# Side-chain swaps in a minibinder against an Activator of Hsp90 ATPase homologue

The target is Activator of Hsp90 ATPase homologue 1/2-like C-terminal domain-containing protein.

Target sequence: MVVKTGTIRQRLLIASVTPKEVYSALIDPKKHSAFTGSRATCDPRRGGKFNAWDKYISGKNLELVKGKKIVQEWKTSEWPEDYPSSILELTFTRKKGGTELRMVHSKVPASQVAKYSEGWGTSYWEPLKEYFGRTVRIETKPKSPKNWEENFSCR

Starting minibinder: QPPPFSLEEIEMMAEIVRALLRILRRARRRVYANGGSEEERSRLNELTKLLEDILGILLQMAEEAQ

Predicted structure:
Amino acid sequence: MVVKTGTIRQRLLIASVTPKEVYSALIDPKKHSAFTGSRATCDPRRGGKFNAWDKYISGKNLELVKGKKIVQEWKTSEWPEDYPSSILELTFTRKKGGTELRMVHSKVPASQVAKYSEGWGTSYWEPLKEYFGRTVRIETKPKSPKNWEENFSCR
Amino acid sequence: QPPPFSLEEIEMMAEIVRALLRILRRARRRVYANGGSEEERSRLNELTKLLEDILGILLQMAEEAQ
């Protein structure tokens, strides 16, 4: 029985790549598999299903705006079947010298927030940095219970 | 009730686990790139998941120690 959820907000700056390149790495299953080292699949359309990490992660694409936004229902195989999916929103913005990736991962079971916040860094952002062969600056926001979002990593 | 570990000790343990996760990430990428079997990938994924669970526990303990 789960009564609480939380939101993870993170952003990172990726030098010398375009928003379309970052978007493509997350949506194209071959690229996704290459940088994570685990199998991914994706039907890249609204309503299309996806999985990642050899089916550990699964969900459905809710909104895909090429080079700009990905919104997905997102869950893991560890969640009870009747749990509602979380919502993953990724936006990609051209910045001077590269791309800003901003993530909002909402409706995450509260007990998983710390684990997934760290896991985004270790299992996605660091591997993505290595994939592009570039230094990625991860901006950390202070923890705040009010108008300020928590949990992003610059480690 | 006093915590069993200081914040510094918890952070040290977390950093060790993060280092292990980085090693596993490189191994998973090598196995995937070399066409590794489903069984080989599954072992590495299981180890990764166990370490991420441990990291989650450590991060919860760190929150409590602050």

All structures and effects described here are computed predictions, not measurements.

## 1. Glu52Trp + Gln60Arg

Both swaps lie in the binder's second helix. The starting design cannot be placed reliably on the target, so the old residues have no assignable partners. According to the prediction, the mutant binds far better, and it becomes the reference, the design on which further swaps are made.

Trp52 hydrogen-bonds to target Tyr56 and rests against Lys115, Tyr116 and Gly119, while Arg60 only grazes target Ser111. The large indole probably supplies an anchor, although neither swap is tested alone.

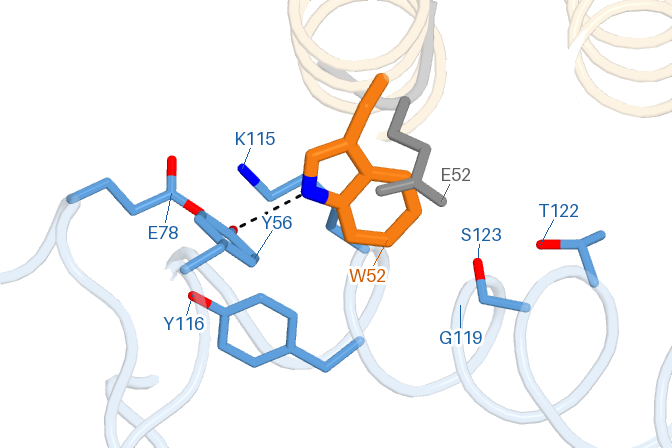
Glu52Trp, with the old side chain gray, the new one orange, and target residues including Tyr56, Lys115 and Tyr116 blue. Only one of the repeated predictions is pictured each time, with dashes for its possible hydrogen bonds; a bond that most other predictions lack is treated as absent in the text.

## 2. Asn45Leu

Asn45, in the second helix, hydrogen-bonds to target Asp54. With leucine in its place, predicted binding goes up, and the swap is kept.

Leu45 lies against the same aspartate, and binder Arg29 gains contact with target Phe35. The old hydrogen bond may be worth little in competition with water, and leucine also suits a helix better than asparagine does.

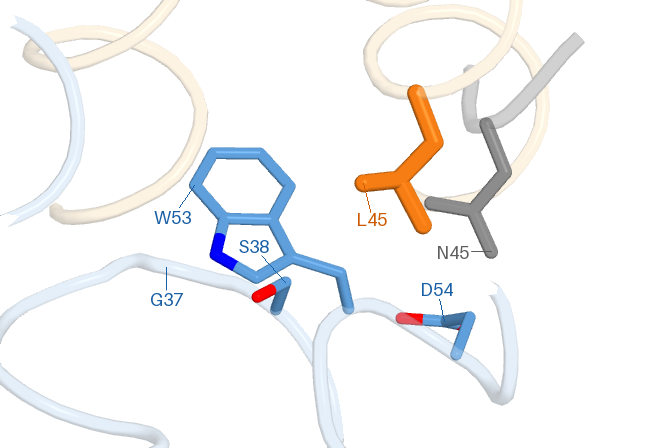
Asn45Leu beside target Trp53 and Asp54.

## 3. Tyr32Leu + Ser42Arg

Tyr32, in the first helix, touches target Ser33 and Ala34; Ser42, in the second, has no lasting partner. Introduced into the reference, the pair produces a predicted gain in binding and is carried forward.

Leu32 meets target Ser33 and the Gly37–Arg39 loop, while Arg42 stays unengaged. Binder Arg28 and Arg29 gain hydrogen bonds to target Ser38 and the Phe35 backbone, respectively. A closer fit along the loop is plausible, but the two swaps' effects cannot be separated.

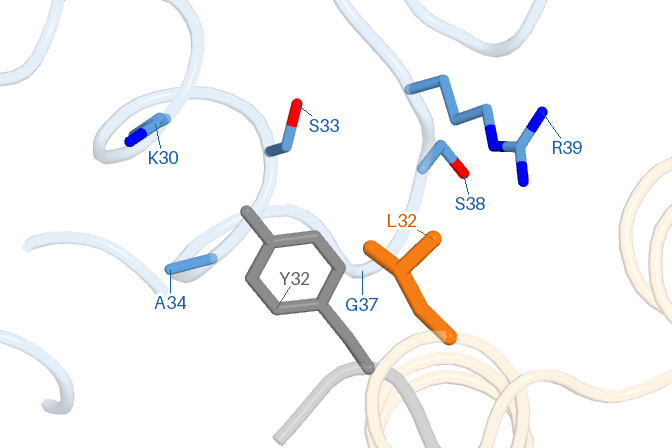
Tyr32Leu with target Ser33, Gly37, Ser38 and Arg39.

## 4. Leu32Val

Leu32 spans target Ser33, Gly37, Ser38 and Arg39. The valine mutant shows poorer predicted binding, so leucine stays.

Val32 reaches only target Gly37, and the hydrogen bonds just gained by binder Arg28 and Arg29 disappear. Shorter and branched nearer the backbone, valine seems unable to cover the loop.

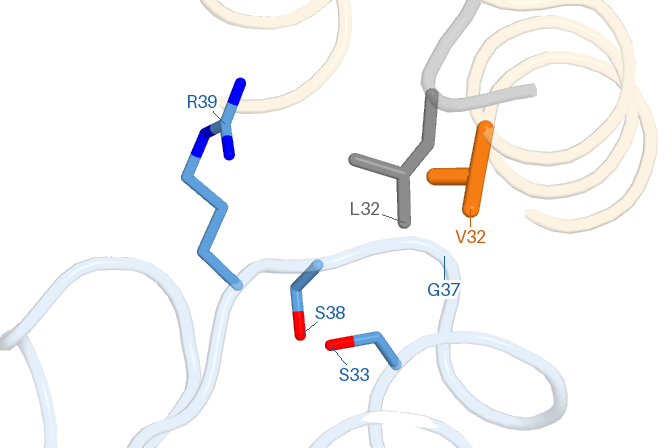
Leu32Val facing target Ser33 and Gly37–Arg39.

## 5. Arg29His + Lys49Gln

Arg29, in the first helix, binds the backbone of target Phe35 and forms a salt bridge with Glu130, close to the target's Arg134. Lys49, in the second, leans on target Tyr56. Computed binding after these swaps is far worse than that of the reference, and both are dropped.

His29 hydrogen-bonds to the backbone of target Ala34 and Phe35 but loses the salt bridge; Gln49 still touches Tyr56. The missing charge pair is a likely cause, though the change at 49 may contribute.

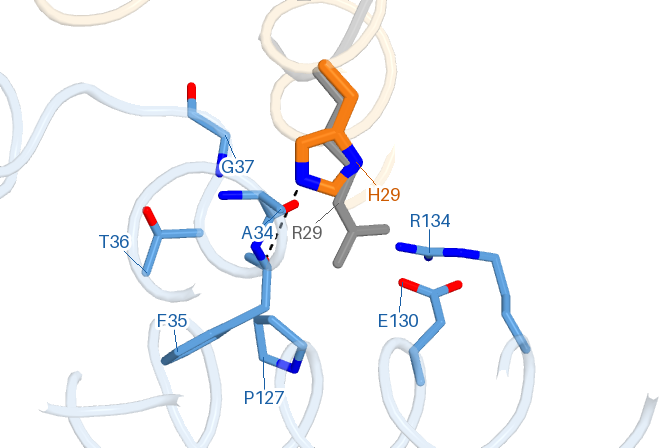
Arg29His near target Ala34, Phe35, Glu130 and Arg134.

## 6. Leu32Tyr + Arg41Gln

Leu32 covers the target's Gly37 loop, and Arg41, in the second helix, sits near the like charge of target Arg39. The mutant is predicted to bind worse than the reference and is set aside.

Tyr32 returns to target Ser33 and Ala34, Gln41 finds no regular partner, and binder Arg28 loses its bond to target Ser38. Any relief of repulsion apparently fails to offset the poorer fit at the loop.

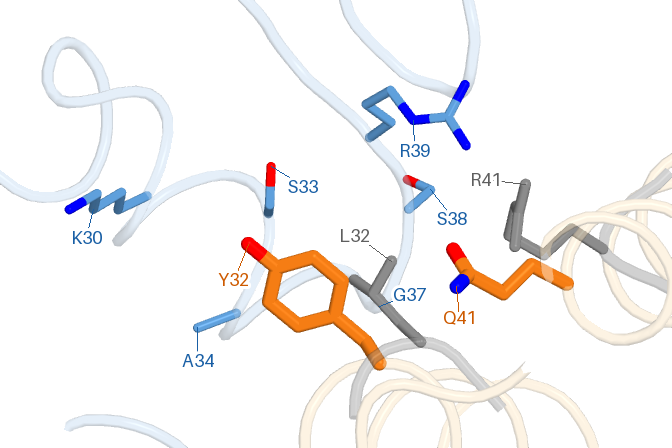
Leu32Tyr + Arg41Gln with target Ser33, Ala34 and Arg39.

## 7. Arg28Tyr + Lys49Leu

Arg28, in the first helix, hydrogen-bonds to target Ser38 and the Thr36 backbone while lying against Gly37 and Trp53. Lys49 touches target Tyr56. When both are swapped, modelled binding stays put, as does the reference.

Tyr28 contacts target Gly37, Ser38 and Trp53 without those hydrogen bonds, and Leu49 retains Tyr56. Ring packing may replace the polar contacts, or the two swaps may offset each other.

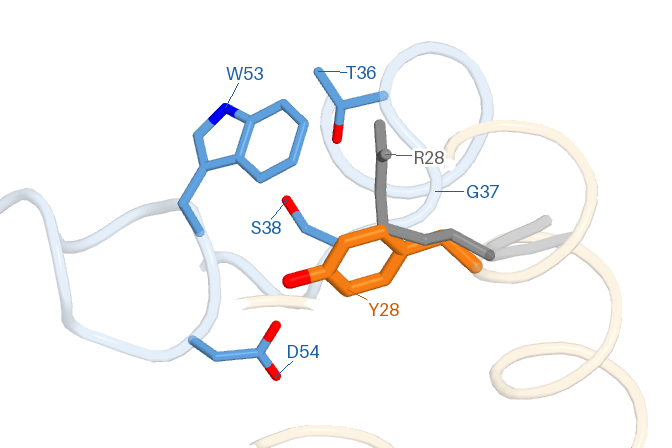
Arg28Tyr beside target Gly37, Ser38 and Trp53.

## 8. Arg25Lys + Leu32Asn

Arg25, in the first helix, bonds to the backbone of target Thr122, pairs with Glu126 and Glu130, and touches Pro127. Leu32 lies along the target loop. Together the swaps produce a large loss in predicted binding and are discarded.

Lys25 keeps only the bridge to target Glu130, and Asn32 touches only target Gly37. Lysine preserves the charge but lacks arginine's spread of hydrogen-bond donors, while asparagine offers little nonpolar surface. Either shortfall could matter.

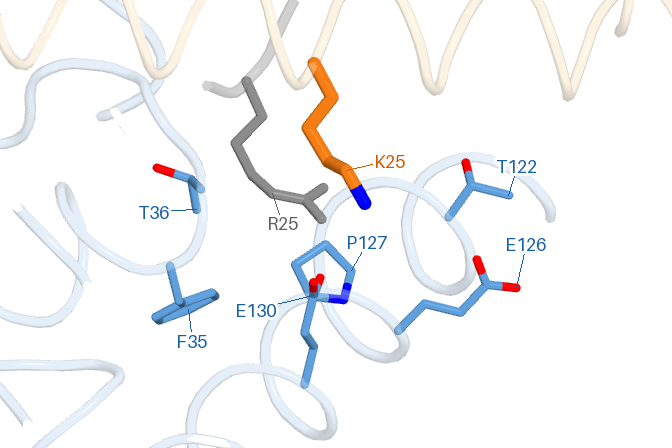
Arg25Lys among target Thr122, Glu126, Pro127 and Glu130.

## 9. Arg18Ile

Arg18, in the first helix, forms a salt bridge with target Glu118 and touches Thr122. The isoleucine mutant shows essentially unchanged binding in the prediction, and arginine is retained.

Ile18 lies against both target residues. The salt bridge appears dispensable when a nonpolar side chain covers the same patch.

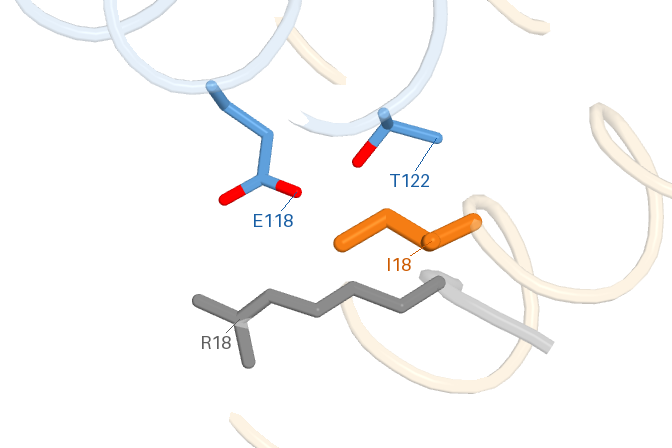
Arg18Ile with target Glu118 and Thr122.

## 10. Ala14Met

Ala14, in the first helix, makes no persistent contact with the target. Predicted binding after the swap is better than that of the reference, which this mutant replaces.

Met14 reaches target Glu118, with no other contacts changing. The longer, flexible side chain probably extends the interface without disturbing it.

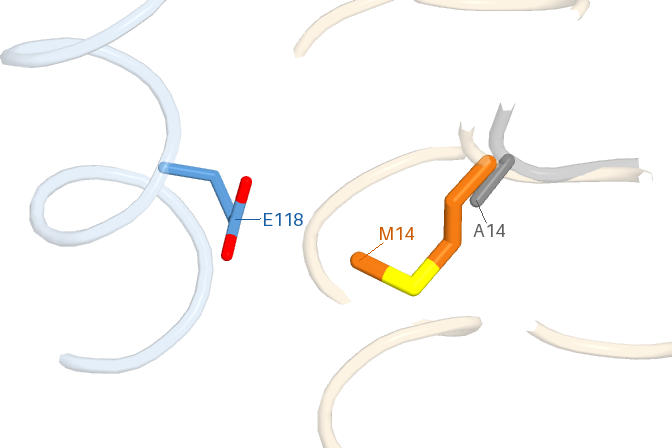
Ala14Met next to target Glu118.

## 11. Met14Tyr + Leu45Met

In the current reference, Met14 rests on target Glu118 and Leu45 on target Trp53. According to the prediction, the double mutant binds worse, so neither swap is kept.

Both contacts survive, and Tyr14 adds a hydrogen bond to Glu118. However, binder Arg18 shifts its salt bridge from target Glu118 to Glu126, and binder Leu21 leaves target Thr122. This rearrangement may cost more than the new bond returns.

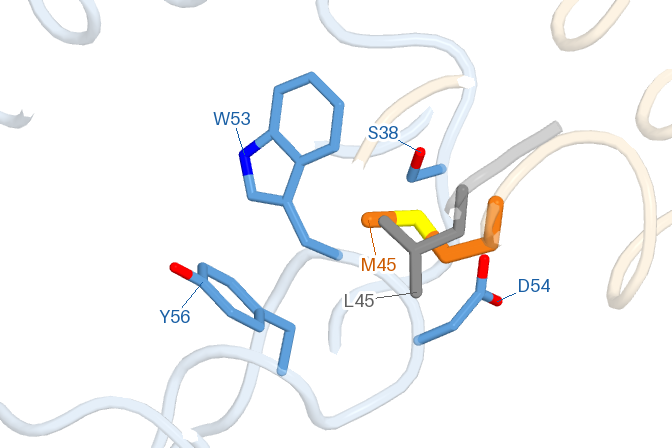
Leu45Met near target Trp53, Asp54 and Tyr56.

## 12. Arg18His

Arg18 still pairs with target Glu118 and touches Thr122. With histidine here, computed binding goes down, and the reference stands.

His18 hydrogen-bonds to Glu118 and keeps Thr122, but binder Leu21 and Arg60 lose target Thr122 and Ala114, respectively. Since isoleucine is tolerated in the earlier reference, histidine's shape or polarity is a likelier cause than lost charge alone.

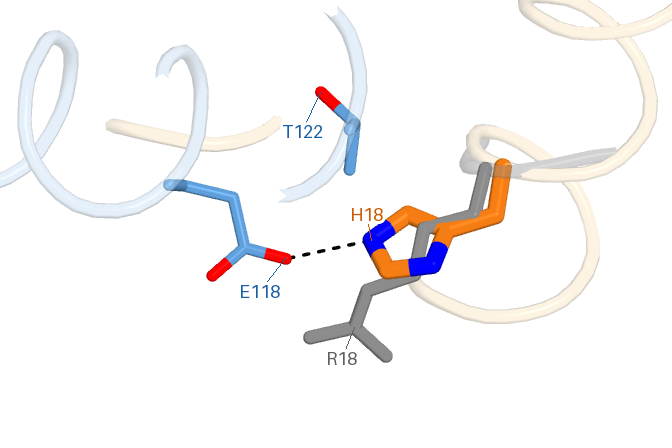
Arg18His beside target Glu118 and Thr122.

## 13. Ile23Val

Ile23, in the first helix, has no stable partner on the target. Introduced into the reference, valine produces no net change in predicted binding and is not adopted.

Val23 is equally uninvolved, which probably explains why trimming this side chain matters little.

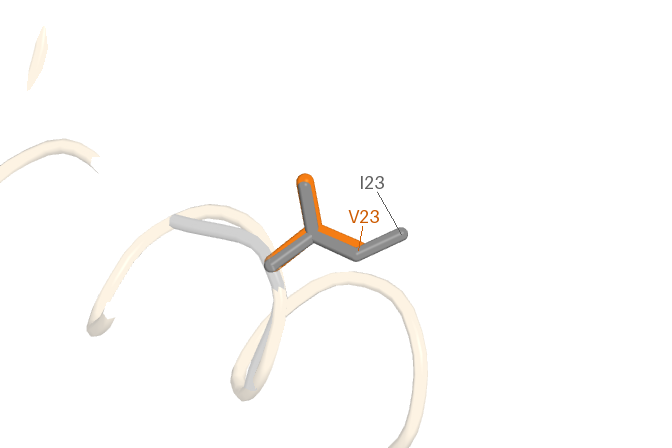
Ile23Val, with no target residue near enough to draw.

## 14. Leu55Lys + Leu59Met

Both leucines, in the second helix, lie against target Glu118, and Leu59 also meets target Ala114. The mutant shows much poorer predicted binding, and the leucines remain.

Both new residues keep those contacts, and Lys55 adds a hydrogen bond to target Thr122. Yet binder Trp52 loses packing against target Lys115 and Ser123, and binder Leu21 loses Thr122. A partly buried charge may unsettle this nonpolar cluster, though methionine could share responsibility.

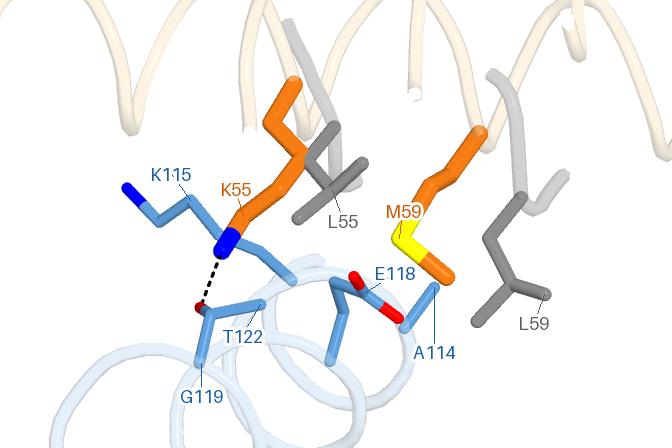
Leu55Lys + Leu59Met with target Ala114, Glu118 and Thr122.

## 15. Asp53Lys

Binder Asp53, in the second helix, forms a salt bridge with target Lys115 while lying near target Glu78. Modelled binding after the charge reversal is worse than that of the reference, so aspartate stays.

Lys53 settles on no partner, not even Glu78, and the neighboring Trp52 loses contact with target Lys115. The aspartate may help hold that lysine against the indole.

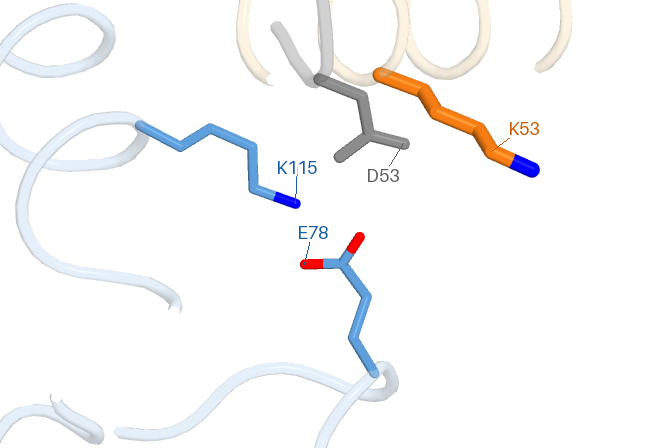
Asp53Lys near target Glu78 and Lys115.

## 16. Arg25Leu

Arg25 engages the backbone of target Thr122, along with Pro127 and Glu130. The leucine mutant is predicted to bind worse than the reference and goes no further.

Leu25 touches target Thr36 and Pro127 but can form neither the backbone hydrogen bond nor the salt bridge. Packing alone seems insufficient at this position.

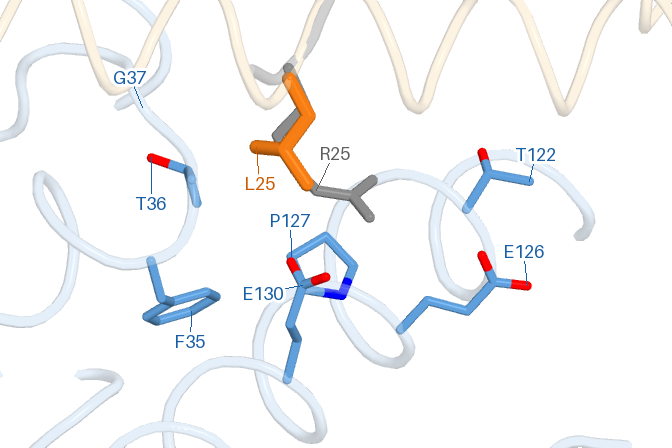
Arg25Leu among target Thr36, Thr122, Pro127 and Glu130.

## 17. Leu32Phe + Trp52Met

Leu32 touches target Ser33, Gly37 and Ser38. Trp52 nestles among target Trp53, Tyr56, Lys115 and Ser123, hydrogen-bonding to that serine. With both swapped, predicted binding falls, and the reference is unchanged.

Phe32 shifts to target Ser33, Ala34 and Gly37, while Met52 merely brushes target Lys115, Gly119, Thr122 and Ser123. An underfilled anchor site is a reasonable explanation, although the ring at 32 may also fit poorly.

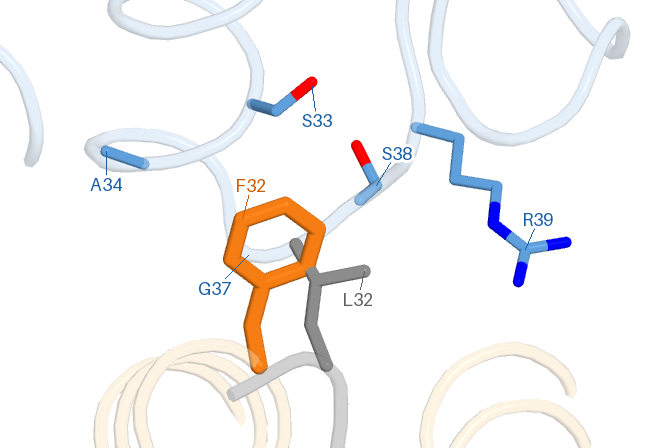
Leu32Phe facing target Ser33, Ala34 and Gly37.

## 18. Arg25Asn + Arg28His

Arg25 contacts target Thr122, Pro127 and Glu130; Arg28 contacts target Thr36, Gly37, Ser38 and Trp53. Introduced into the reference, these swaps produce a predicted gain in binding, and both are kept.

Asn25 retains only the hydrogen bond to the Thr122 backbone, which both lysine and leucine lack. His28 preserves the Ser38 bond and the packing against Gly37 and Trp53. Shorter side chains may make the important bonds while giving up less flexibility, but neither swap can be credited alone.

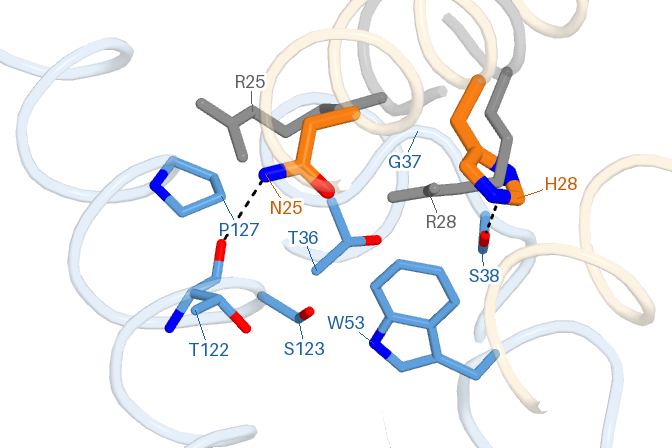
Arg25Asn + Arg28His with target Gly37, Ser38, Trp53 and Thr122.

## The resulting design and the target's preferences

Mutant 18 is the best design overall and is predicted to bind far better than the start, with a confidently modelled interface. It carries Ala14Met + Arg25Asn + Arg28His + Tyr32Leu + Ser42Arg + Asn45Leu + Glu52Trp + Gln60Arg.

Final sequence: QPPPFSLEEIEMMMEIVRALLRILNRAHRRVLANGGSEEERRRLLELTKLLWDILGILLRMAEEAQ

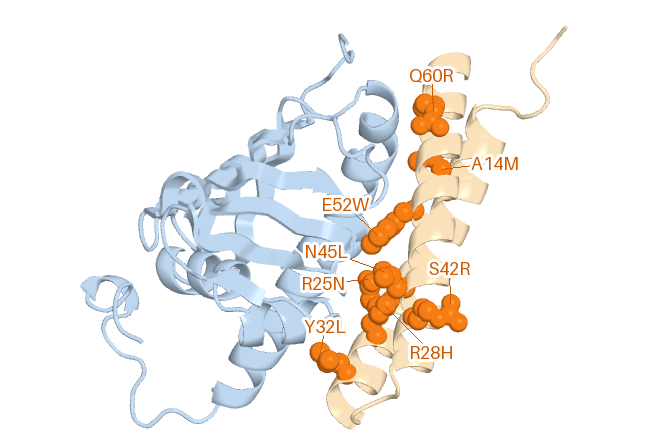
The final complex, with the target pale blue, the binder pale orange, and side chains that differ from the start as orange spheres.

On the binder's second helix, the predictions favor tryptophan at 52 against target Trp53, Tyr56, Lys115 and Ser123, with aspartate at 53 to pair with that lysine. They also favor leucine at 45, and at 55 and 59 over target Glu118.

On the first helix, they favor methionine at 14, a hydrogen-bond donor at 25 that reaches the target's Thr122 backbone, and leucine at 32 against the target's Gly37 loop. Position 28 accepts several side chains with flat groups against target Trp53, and arginine at 29 supplies a partner for target Glu130. The preferences at 28, 29, 52, 55 and 59 rest on paired swaps and are less certain.

The predictions disfavor valine at 32, leucine at 25, histidine at 18 and lysine at 53, and probably a charge at 55. They also argue against adding a hydrogen bond at the expense of the surrounding packing.